# Mutational analysis of a minibinder against 5-formyltetrahydrofolate cyclo-ligase

The target was 5-formyltetrahydrofolate cyclo-ligase from Eubacterium ventriosum.

Target sequence: MTDKKQLRKELIAKRKKMTDEEFSKKSLRICNRLLNNSQYLKSKVIYCYYSVNKEVDLLPFIKQALEDGKIIAFPKVKGQNMDFFEVKSLEELEPGYFNIPEPPETTPAPKGDLIIVPGVAFSKKGERLGYGGGFYDRFLEHHKVYTIGVAYDFQIMNSLPTEEHDRKLNEIITN

Starting binder sequence: SVEDLSYDDLVEALKLFGKEMGFDYTAEEIKEQLENGDFGSESSAKAIVEFFADNFAAIKAVVER

This is the structural model for those sequences.
Amino acid sequence: MTDKKQLRKELIAKRKKMTDEEFSKKSLRICNRLLNNSQYLKSKVIYCYYSVNKEVDLLPFIKQALEDGKIIAFPKVKGQNMDFFEVKSLEELEPGYFNIPEPPETTPAPKGDLIIVPGVAFSKKGERLGYGGGFYDRFLEHHKVYTIGVAYDFQIMNSLPTEEHDRKLNEIITN
Amino acid sequence: SVEDLSYDDLVEALKLFGKEMGFDYTAEEIKEQLENGDFGSESSAKAIVEFFADNFAAIKAVVER
Repeated sequence: MTDKKQLRKELIAKRKKMTDEEFSKKSLRICNRLLNNSQYLKSKVIYCYYSVNKEVDLLPFIKQALEDGKIIAFPKVKGQNMDFFEVKSLEELEPGYFNIPEPPETTPAPKGDLIIVPGVAFSKKGERLGYGGGFYDRFLEHHKVYTIGVAYDFQIMNSLPTEEHDRKLNEIITN
Repeated sequence: SVEDLSYDDLVEALKLFGKEMGFDYTAEEIKEQLENGDFGSESSAKAIVEFFADNFAAIKAVVER
């Protein structure tokens, strides 16, 4: 029996049950906290994700970050890996992997100062439970970048079924 | 092997993987995504399935039929 698979299923279902109003309010609160975060303020290049399935919605954050003159990059999945590409506007994104918006492969991103990381669950110690594909874990294994996980308060657990060698995030921001 | 995977089995494997990611796509929606190139080429889509078969028993079962 896999404790990770059961936990993912339960928390994804819980996340999907939020009303649109709850989703928008909680996401905006998290975005505002990101915009006031000291690491964000000093970062030039920010790696983001495009929110799907009621993941924390980063669009308010991304729109303001672009107005603040930040370089914003999104991941593109290629086989087992993902690489980040710069976009100057959200309209540059194209349908990709499971119809998730992806950047065109025109402008490889500069080295990131900050990466905003999604997940299914997070611990108070900075552990992250992802979707099981290992994309962020493999990316972070090979790239040094400051990590901020974003999560709803119900995604925060006292402990996670993670392995001893799992990487811990630098910060977690919740609603 | 993934090279011997029928189109319908490829679609089923991708659907199962999508469900693990929190997507509830139908087989027809997966077929449309394949035809639009959302997974790249058919060989790229098979590479995705091959990789995830090692990590998800339900997908491995489809690959090994």

All structures and binding outcomes reported here were computed, and none was measured.

## Trial 1. Asp38→Glu

Given Asp38→Glu, predicted binding dropped relative to the template, meaning the best design so far, here the starting binder. Asp38, in a binder loop, lay against target Gly96 and formed a main-chain hydrogen bond with target Tyr97. The variant could not be placed reliably on the target and was set aside. Glutamate keeps the charge and adds a methylene group, so the extra length may have been unfavorable in this particular background.

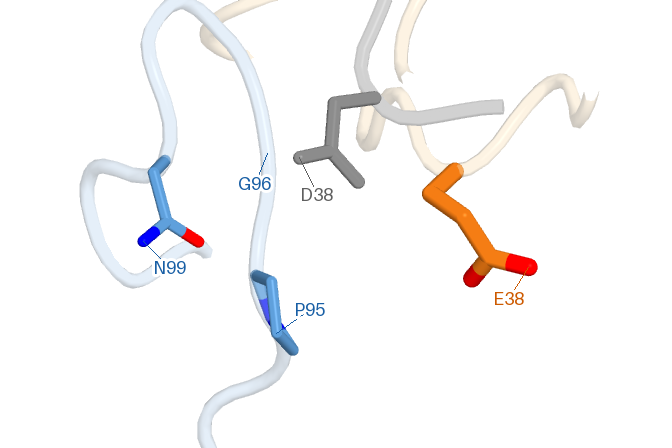
Asp38→Glu overlaid on the template pose near target Pro95, Gly96 and Asn99, with the old side chain gray, the new one orange and target residues blue. Each close-up shows one of several predicted models, with close polar atoms joined by dashes; the discussion ignores those that don't recur across predictions.

## Trial 2. Phe23→Glu

Phe23→Glu weakened predicted binding and was not kept. In the template, this binder loop residue rested its ring against target Val52, Asn53, Phe98 and Ile100, a largely nonpolar patch. No dependable binding mode emerged for the variant. A carboxylate is costly to remove from water, and this patch probably offered little in return.

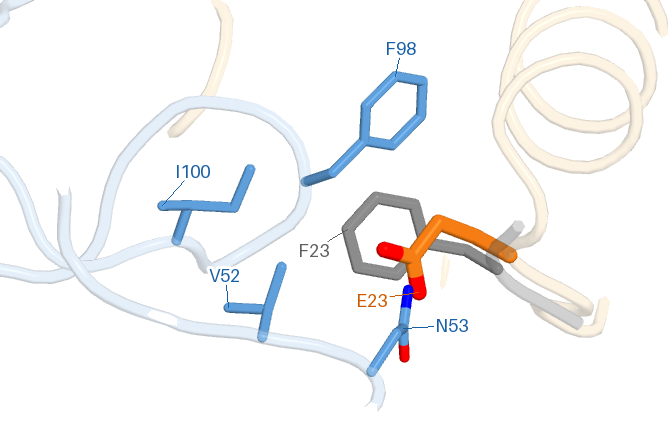
Phe23→Glu overlaid on the template pose, with target Val52, Asn53, Phe98 and Ile100.

## Trial 3. Phe23→Val

Phe23→Val gave what was predicted to be a poorer binder than the template. Valine preserved the nonpolar character of the position, but the variant's placement was uncertain. Hydrophobicity alone therefore seemed insufficient: a short, branched side chain probably could not span the target patch formed by Val52, Phe98 and Ile100. The binder kept Phe23.

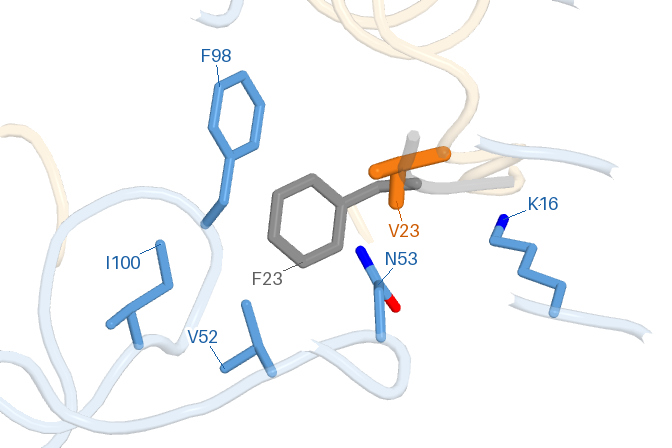
Phe23→Val overlaid on the template pose, with target Lys16, Val52, Asn53, Phe98 and Ile100.

## Trial 4. Leu14→Trp/Gln33→Gly

Edited by Leu14→Trp/Gln33→Gly, the binder was expected to bind less strongly. Leu14, in its first helix, had only grazed target Phe98, whereas Gln33, in its second, sat against that ring. The variant yielded no reliable complex, and neither mutation was kept. Tryptophan may have crowded its surroundings, and glycine both removes a side chain and tends to destabilize helices, but the two effects could not be separated.

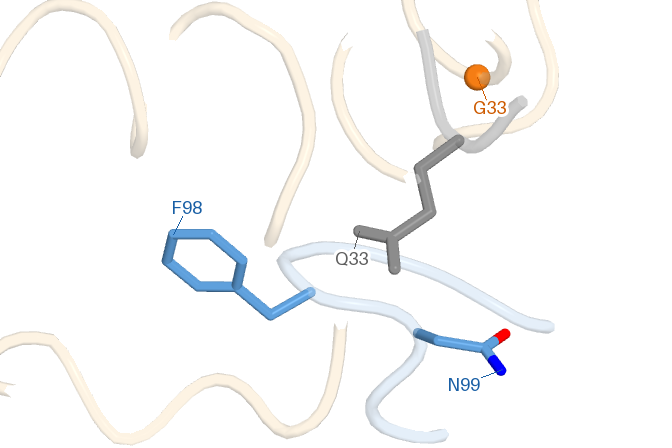
Gln33→Gly overlaid on the template pose, with target Phe98 and Asn99.

## Trial 5. Gln33→Ala

With Gln33→Ala in place, the binder underperformed the template in the prediction. Its position on the target was unresolved, and the mutation was dropped. Because alanine suits a helix well, the loss more likely reflected removal of the glutamine's contact with target Phe98 than damage to the binder's second helix.

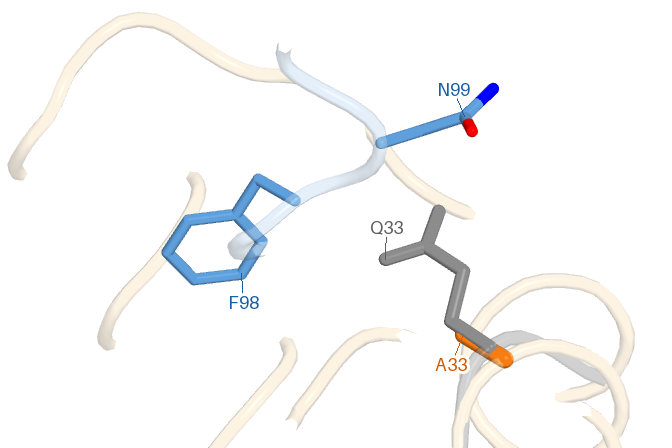
Gln33→Ala overlaid on the template pose, with target Phe98 and Asn99.

## Trial 6. Phe17→Ile

The computed effect of Phe17→Ile was to reduce binding relative to the template, which stayed unchanged. In the starting binder, Phe17 projected from the first helix onto target Tyr97 and Phe98. The smaller isoleucine may have been unable to replace the ring in that particular arrangement, although the variant's model was too uncertain to show this.

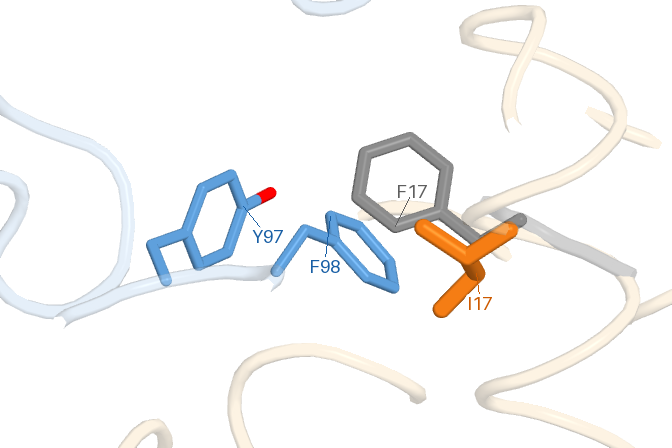
Phe17→Ile overlaid on the template pose, with target Tyr97 and Phe98.

## Trial 7. Phe52→Leu

Modelled binding fell with Phe52→Leu. Phe52, in the binder's third helix, had covered target Gly133 and Phe135. A flat ring can lie close to the exposed backbone at a glycine while also meeting an aromatic neighbor, a fit that leucine probably reproduced poorly. The variant had no well-defined bound arrangement, and phenylalanine was retained.

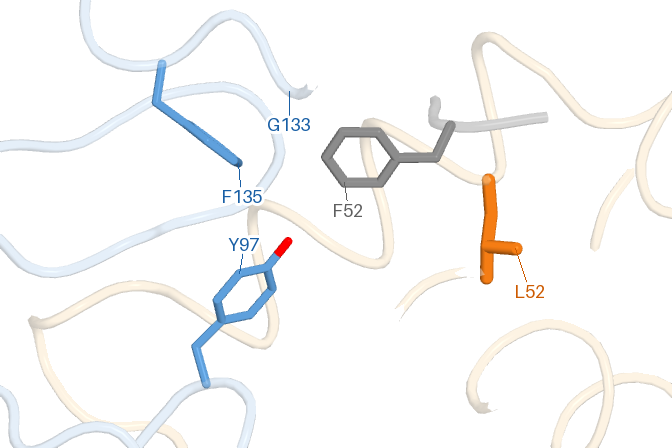
Phe52→Leu overlaid on the template pose, with target Tyr97, Gly133 and Phe135.

## Trial 8. Phe51→Ser/Asn55→Asp

Phe51→Ser/Asn55→Asp improved predicted binding, and the variant became the template. Both positions lay in the binder's third helix. Phe51 had leaned on target Gln80 and Arg138, whereas serine hydrogen-bonded to Arg138 and touched target Gly133 and Phe135. Binder Asn55 had lacked a stable partner, whereas aspartate met target Gly132 and hydrogen-bonded to the Gly133 backbone.

Elsewhere, binder Met21 exchanged target Tyr131 for Phe98, and its backbone replaced that of binder Gly22 in bonding to target Asn53. Binder Gln33 gained a hydrogen bond to the target Phe98 backbone, while binder Asp24 lost its salt bridge to target Lys16. Small polar groups may have seated the third helix better against the target's glycine-rich loop, but neither mutation could be credited alone.

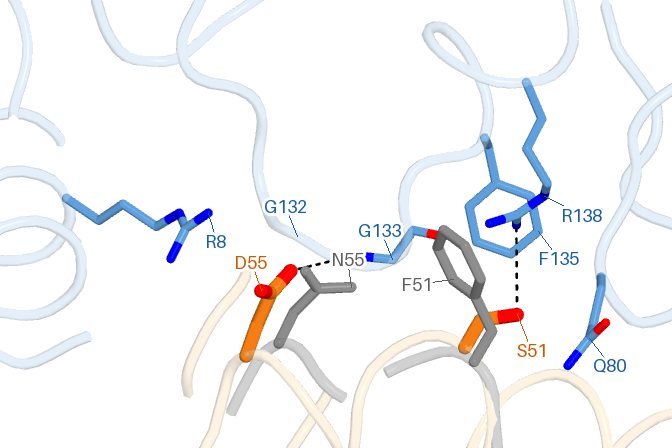
Phe51→Ser/Asn55→Asp, with the old binder overlaid on the new pose beside target Arg8, Gln80, Gly132, Gly133, Phe135 and Arg138.

## Trial 9. Phe23→His/Asp55→Arg

Phe23→His/Asp55→Arg gave a binder predicted to be far poorer than the template. It could not be positioned with confidence and was discarded. Histidine offered a more polar ring to the target patch around Val52 and Ile100. Arginine replaced a short acceptor for the target Gly133 backbone with a long, positive side chain, in the vicinity of target Arg8. Either change, or both, could have caused the loss.

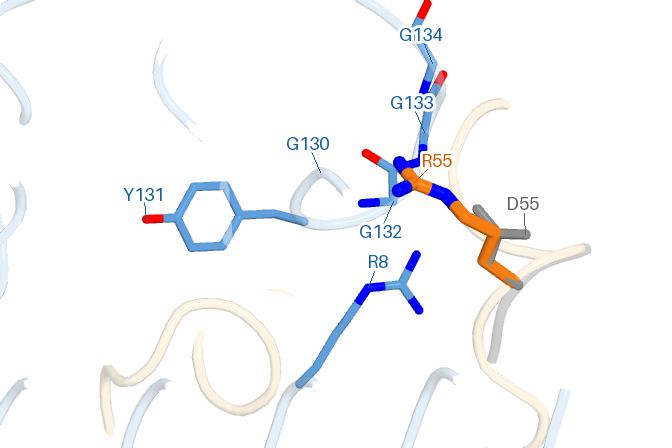
Asp55→Arg overlaid on the template pose, with target Arg8 and Gly130 through Gly134.

## Trial 10. Phe23→Val/Asp38→Met

Carrying Phe23→Val/Asp38→Met, the binder was expected to bind far less strongly, and the pair was rejected. The mutations altered both the binder loop facing target Val52 and Ile100 and the one paired with target Gly96 and Tyr97. No trustworthy complex was obtained. Valine had already been unfavorable alone in the starting binder and plausibly contributed, leaving methionine's share unknown.

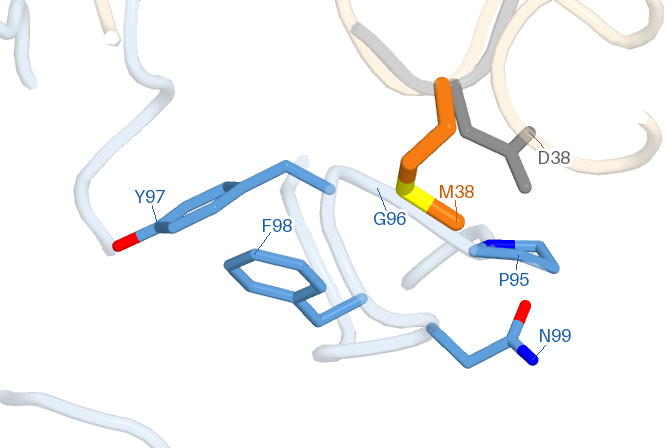
Asp38→Met overlaid on the template pose, with target Pro95 through Asn99.

## Trial 11. Met21→Leu

With Met21→Leu in place, the binder roughly matched the template in predicted binding. At this first-helix position, leucine preserved the backbone hydrogen bond to target Asn53 and the contact with target Phe98, and also reached target Tyr131. The added contact brought no clear benefit, suggesting that either nonpolar side chain filled the space adequately. Methionine stayed in the template.

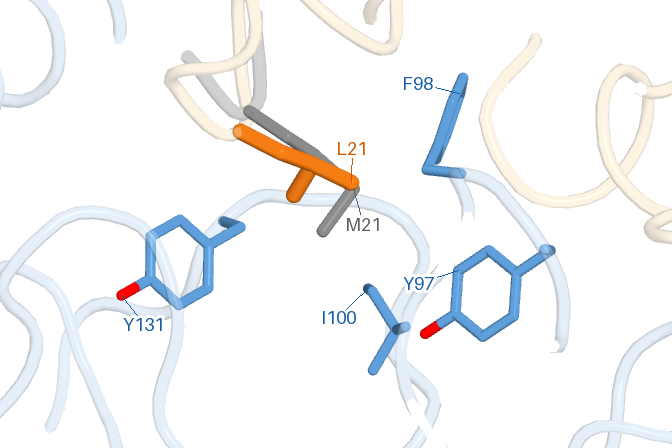
Met21→Leu beside target Tyr97, Phe98, Ile100 and Tyr131.

## Trial 12. Asp38→Asn

The predicted effect of Asp38→Asn was to improve binding, and the mutation was carried forward. Asparagine kept the contact with target Gly96 and the main-chain pairing with target Tyr97, and added hydrogen bonds to the Gly96 backbone and to target Asn99. Binder Gln33 also came against Asn99, while binder Ser51 lost contact with target Phe135.

Unlike a carboxylate, an amide can donate hydrogen bonds, which may have suited this backbone-lined site in this template. The model did not establish that the new bonds caused the gain.

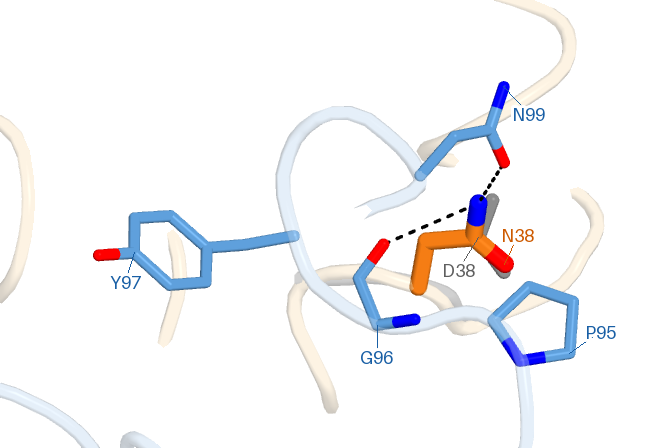
Asp38→Asn beside target Pro95, Gly96, Tyr97 and Asn99.

## Trial 13. Glu20→Tyr

Given Glu20→Tyr, computed binding stayed about level. Glu20, in the binder's first helix, had formed a salt bridge with target Lys5 in the starting complex, but in the current template it only brushed target Lys5 and Ile12. Tyrosine lay against Lys5, and binder Gln33 gained a hydrogen bond to the target Asn99 backbone. The position appeared peripheral, and the mutation was not adopted.

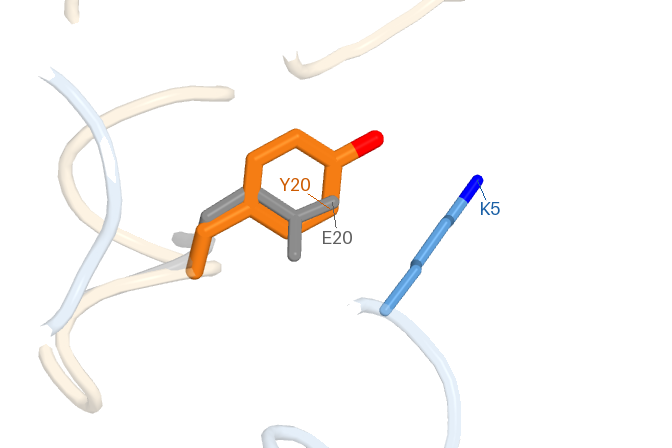
Glu20→Tyr beside target Lys5.

## Trial 14. Phe17→Ile

Phe17→Ile improved predicted binding and entered the template, although the same mutation had been unfavorable in trial 6. Binder Phe17 had then touched both Tyr97 and Phe98 of the target, but now engaged only Phe98, as did isoleucine. The ring may have become dispensable as the interface shifted. The unchanged contacts did not explain why isoleucine did better.

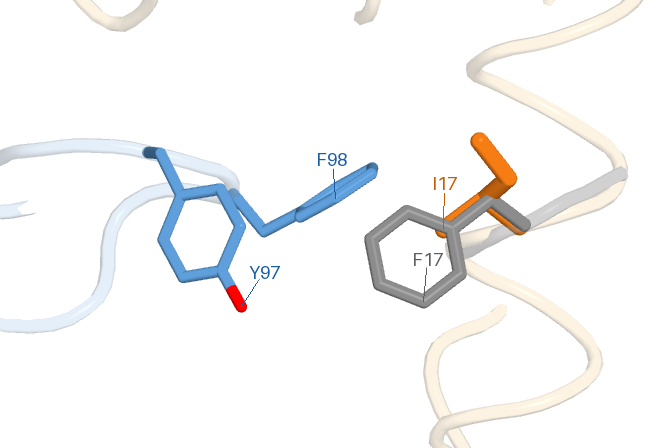
Phe17→Ile beside target Tyr97 and Phe98.

## Trial 15. Phe23→Thr/Asn38→Ser

Phe23→Thr/Asn38→Ser produced a far poorer predicted binder than the template and was not kept. Its bound geometry remained undetermined. Threonine, small and partly polar, probably covered little of the target patch around Val52, Phe98 and Ile100, while serine may have been too short for asparagine's hydrogen bonds to target Gly96 and Asn99. The loss agreed with earlier replacements of binder Phe23, but could not be assigned to either mutation.

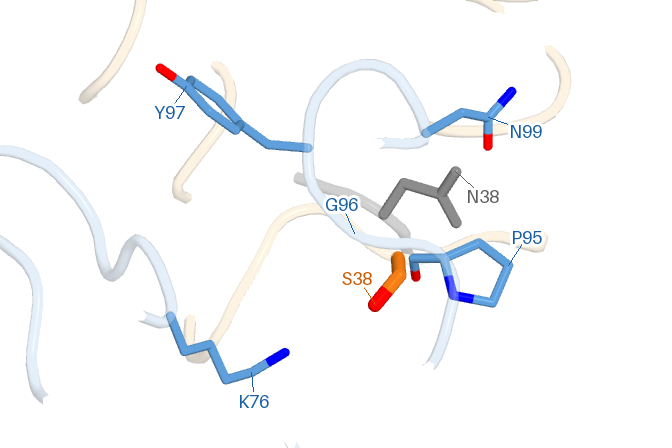
Asn38→Ser overlaid on the template pose, with target Lys76, Pro95, Gly96, Tyr97 and Asn99.

## Trial 16. Asn38→Glu

Edited by Asn38→Glu, the binder was expected to bind about as strongly, and the template kept asparagine. Glutamate gave up the hydrogen bonds to target Gly96 and Asn99, but lay along target Pro95 and Gly96 and preserved the main-chain bond to target Tyr97. Binder Gln33 lost its contact with Asn99.

The new packing may have offset these losses. Glutamate had fared worse than aspartate in trial 1, so its effect seemed to depend on the rest of the binder, and negative charge was apparently no obstacle in itself.

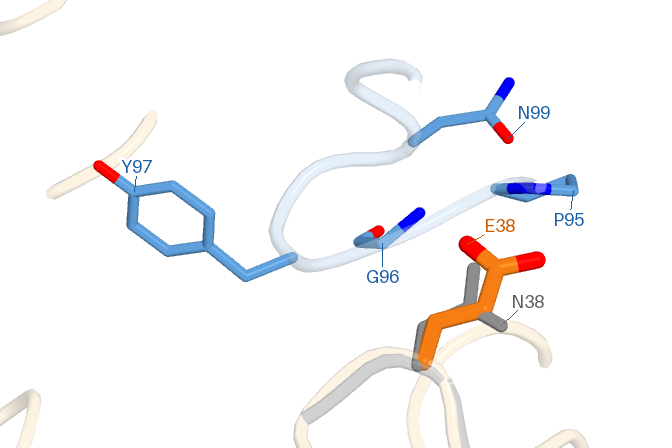
Asn38→Glu beside target Pro95, Gly96, Tyr97 and Asn99.

## Trial 17. Phe39→Val

With Phe39→Val in place, the binder fell far short of the template in predicted binding. Phe39, in a binder loop, had contacted target Tyr97 and Phe98, whereas valine met target Gly96 and Tyr97. Neighboring binder Asn38 shifted onto target Pro95, losing its packing and hydrogen bond at Gly96 and its main-chain bond to Tyr97. New packing and a backbone hydrogen bond from binder Ala45 to target Tyr97 did not compensate. The phenylalanine, which was retained, probably both engaged target Phe98 and held its own loop in register.

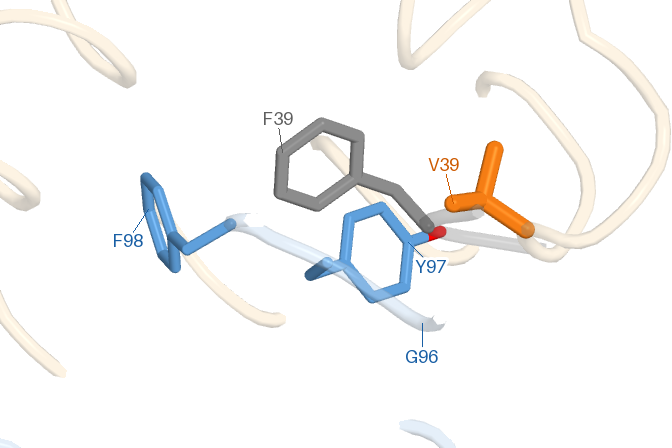
Phe39→Val beside target Gly96, Tyr97 and Phe98.

## Trial 18. Asn38→Arg

Asn38→Arg did essentially nothing to predicted binding and was not adopted. Arginine maintained the main-chain bond to target Tyr97 and a hydrogen bond to target Asn99. It lost the hydrogen bond to the target Gly96 backbone but rested against both that residue and Pro95. Since neutral, negative and positive side chains performed alike in this template, their shared backbone pairing probably mattered more than charge.

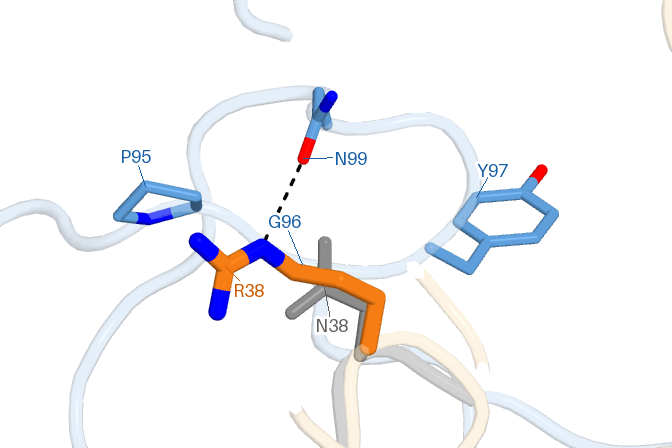
Asn38→Arg beside target Pro95, Gly96, Tyr97 and Asn99.

## Trial 19. Val62→Phe

Modelled binding remained about level with Val62→Phe, which was not carried forward. Neither side chain at this position in the binder's fourth helix made lasting contact with the target. Elsewhere, the hydrogen bonds from binder Met21 to target Asn53 and from binder Glu50 to target Gln80 disappeared, as did the contact of binder Phe23 with target Val52, all without evident cost.

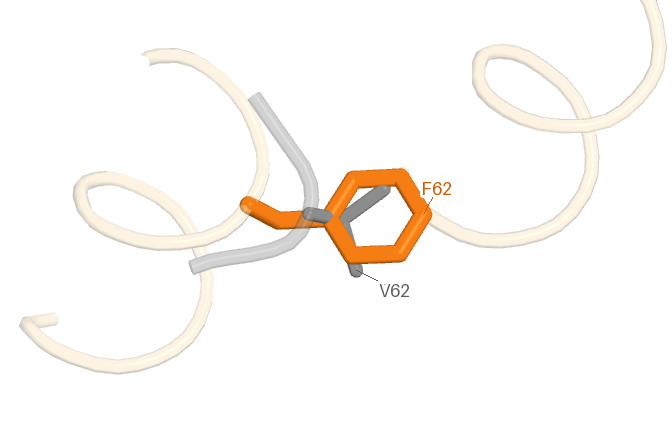
Val62→Phe, with no target residue near enough to be drawn.

## Final design

The best design was that of trial 14, which carried Phe17→Ile/Asp38→Asn/Phe51→Ser/Asn55→Asp. It was predicted to bind far better than the starting binder, and its interface was modelled with confidence.

Final binder sequence: SVEDLSYDDLVEALKLIGKEMGFDYTAEEIKEQLENGNFGSESSAKAIVESFADDFAAIKAVVER

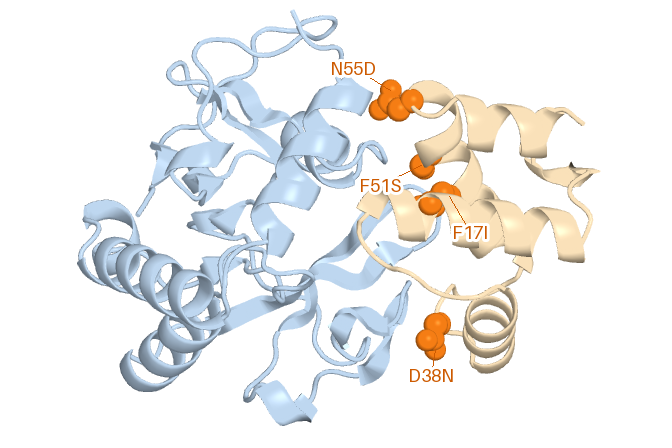
The final complex, with the target pale blue, the binder pale orange and side chains that differ from the start as orange spheres.

## What the predictions favored

The modelled interface centered on target Phe98, which was surrounded by binder Ile17, Met21, Phe23, Tyr25, Ile30, Gln33 and Phe39. The predictions favored phenylalanine at binder positions 23 and 39, and glutamine at 33, which both touched the target residue and hydrogen-bonded to its backbone. Position 21 accepted methionine or leucine, while isoleucine was preferred at 17 only in the later background. Binder position 38 paired its main chain with target Tyr97. Asparagine outperformed aspartate there, and glutamate and arginine matched asparagine in the final template.

At the target's Gly132–Gly133 loop, the predictions favored an aromatic ring at binder position 52, flanked by the small polar pair Ser51 and Asp55. In the final model, the serine hydrogen-bonded to target Arg138 and the aspartate formed a salt bridge with target Arg8. Binder Ile48 and Phe56 supplied further packing but were not varied.

The predictions argued against small or polar replacements at binder position 23, aliphatic substitutes for the rings at 39 and 52, and truncation at 33. Arginine at 55 was suspect, although it was never tested alone. Adding an aromatic ring at the outlying binder positions 20 and 62 brought no predicted gain.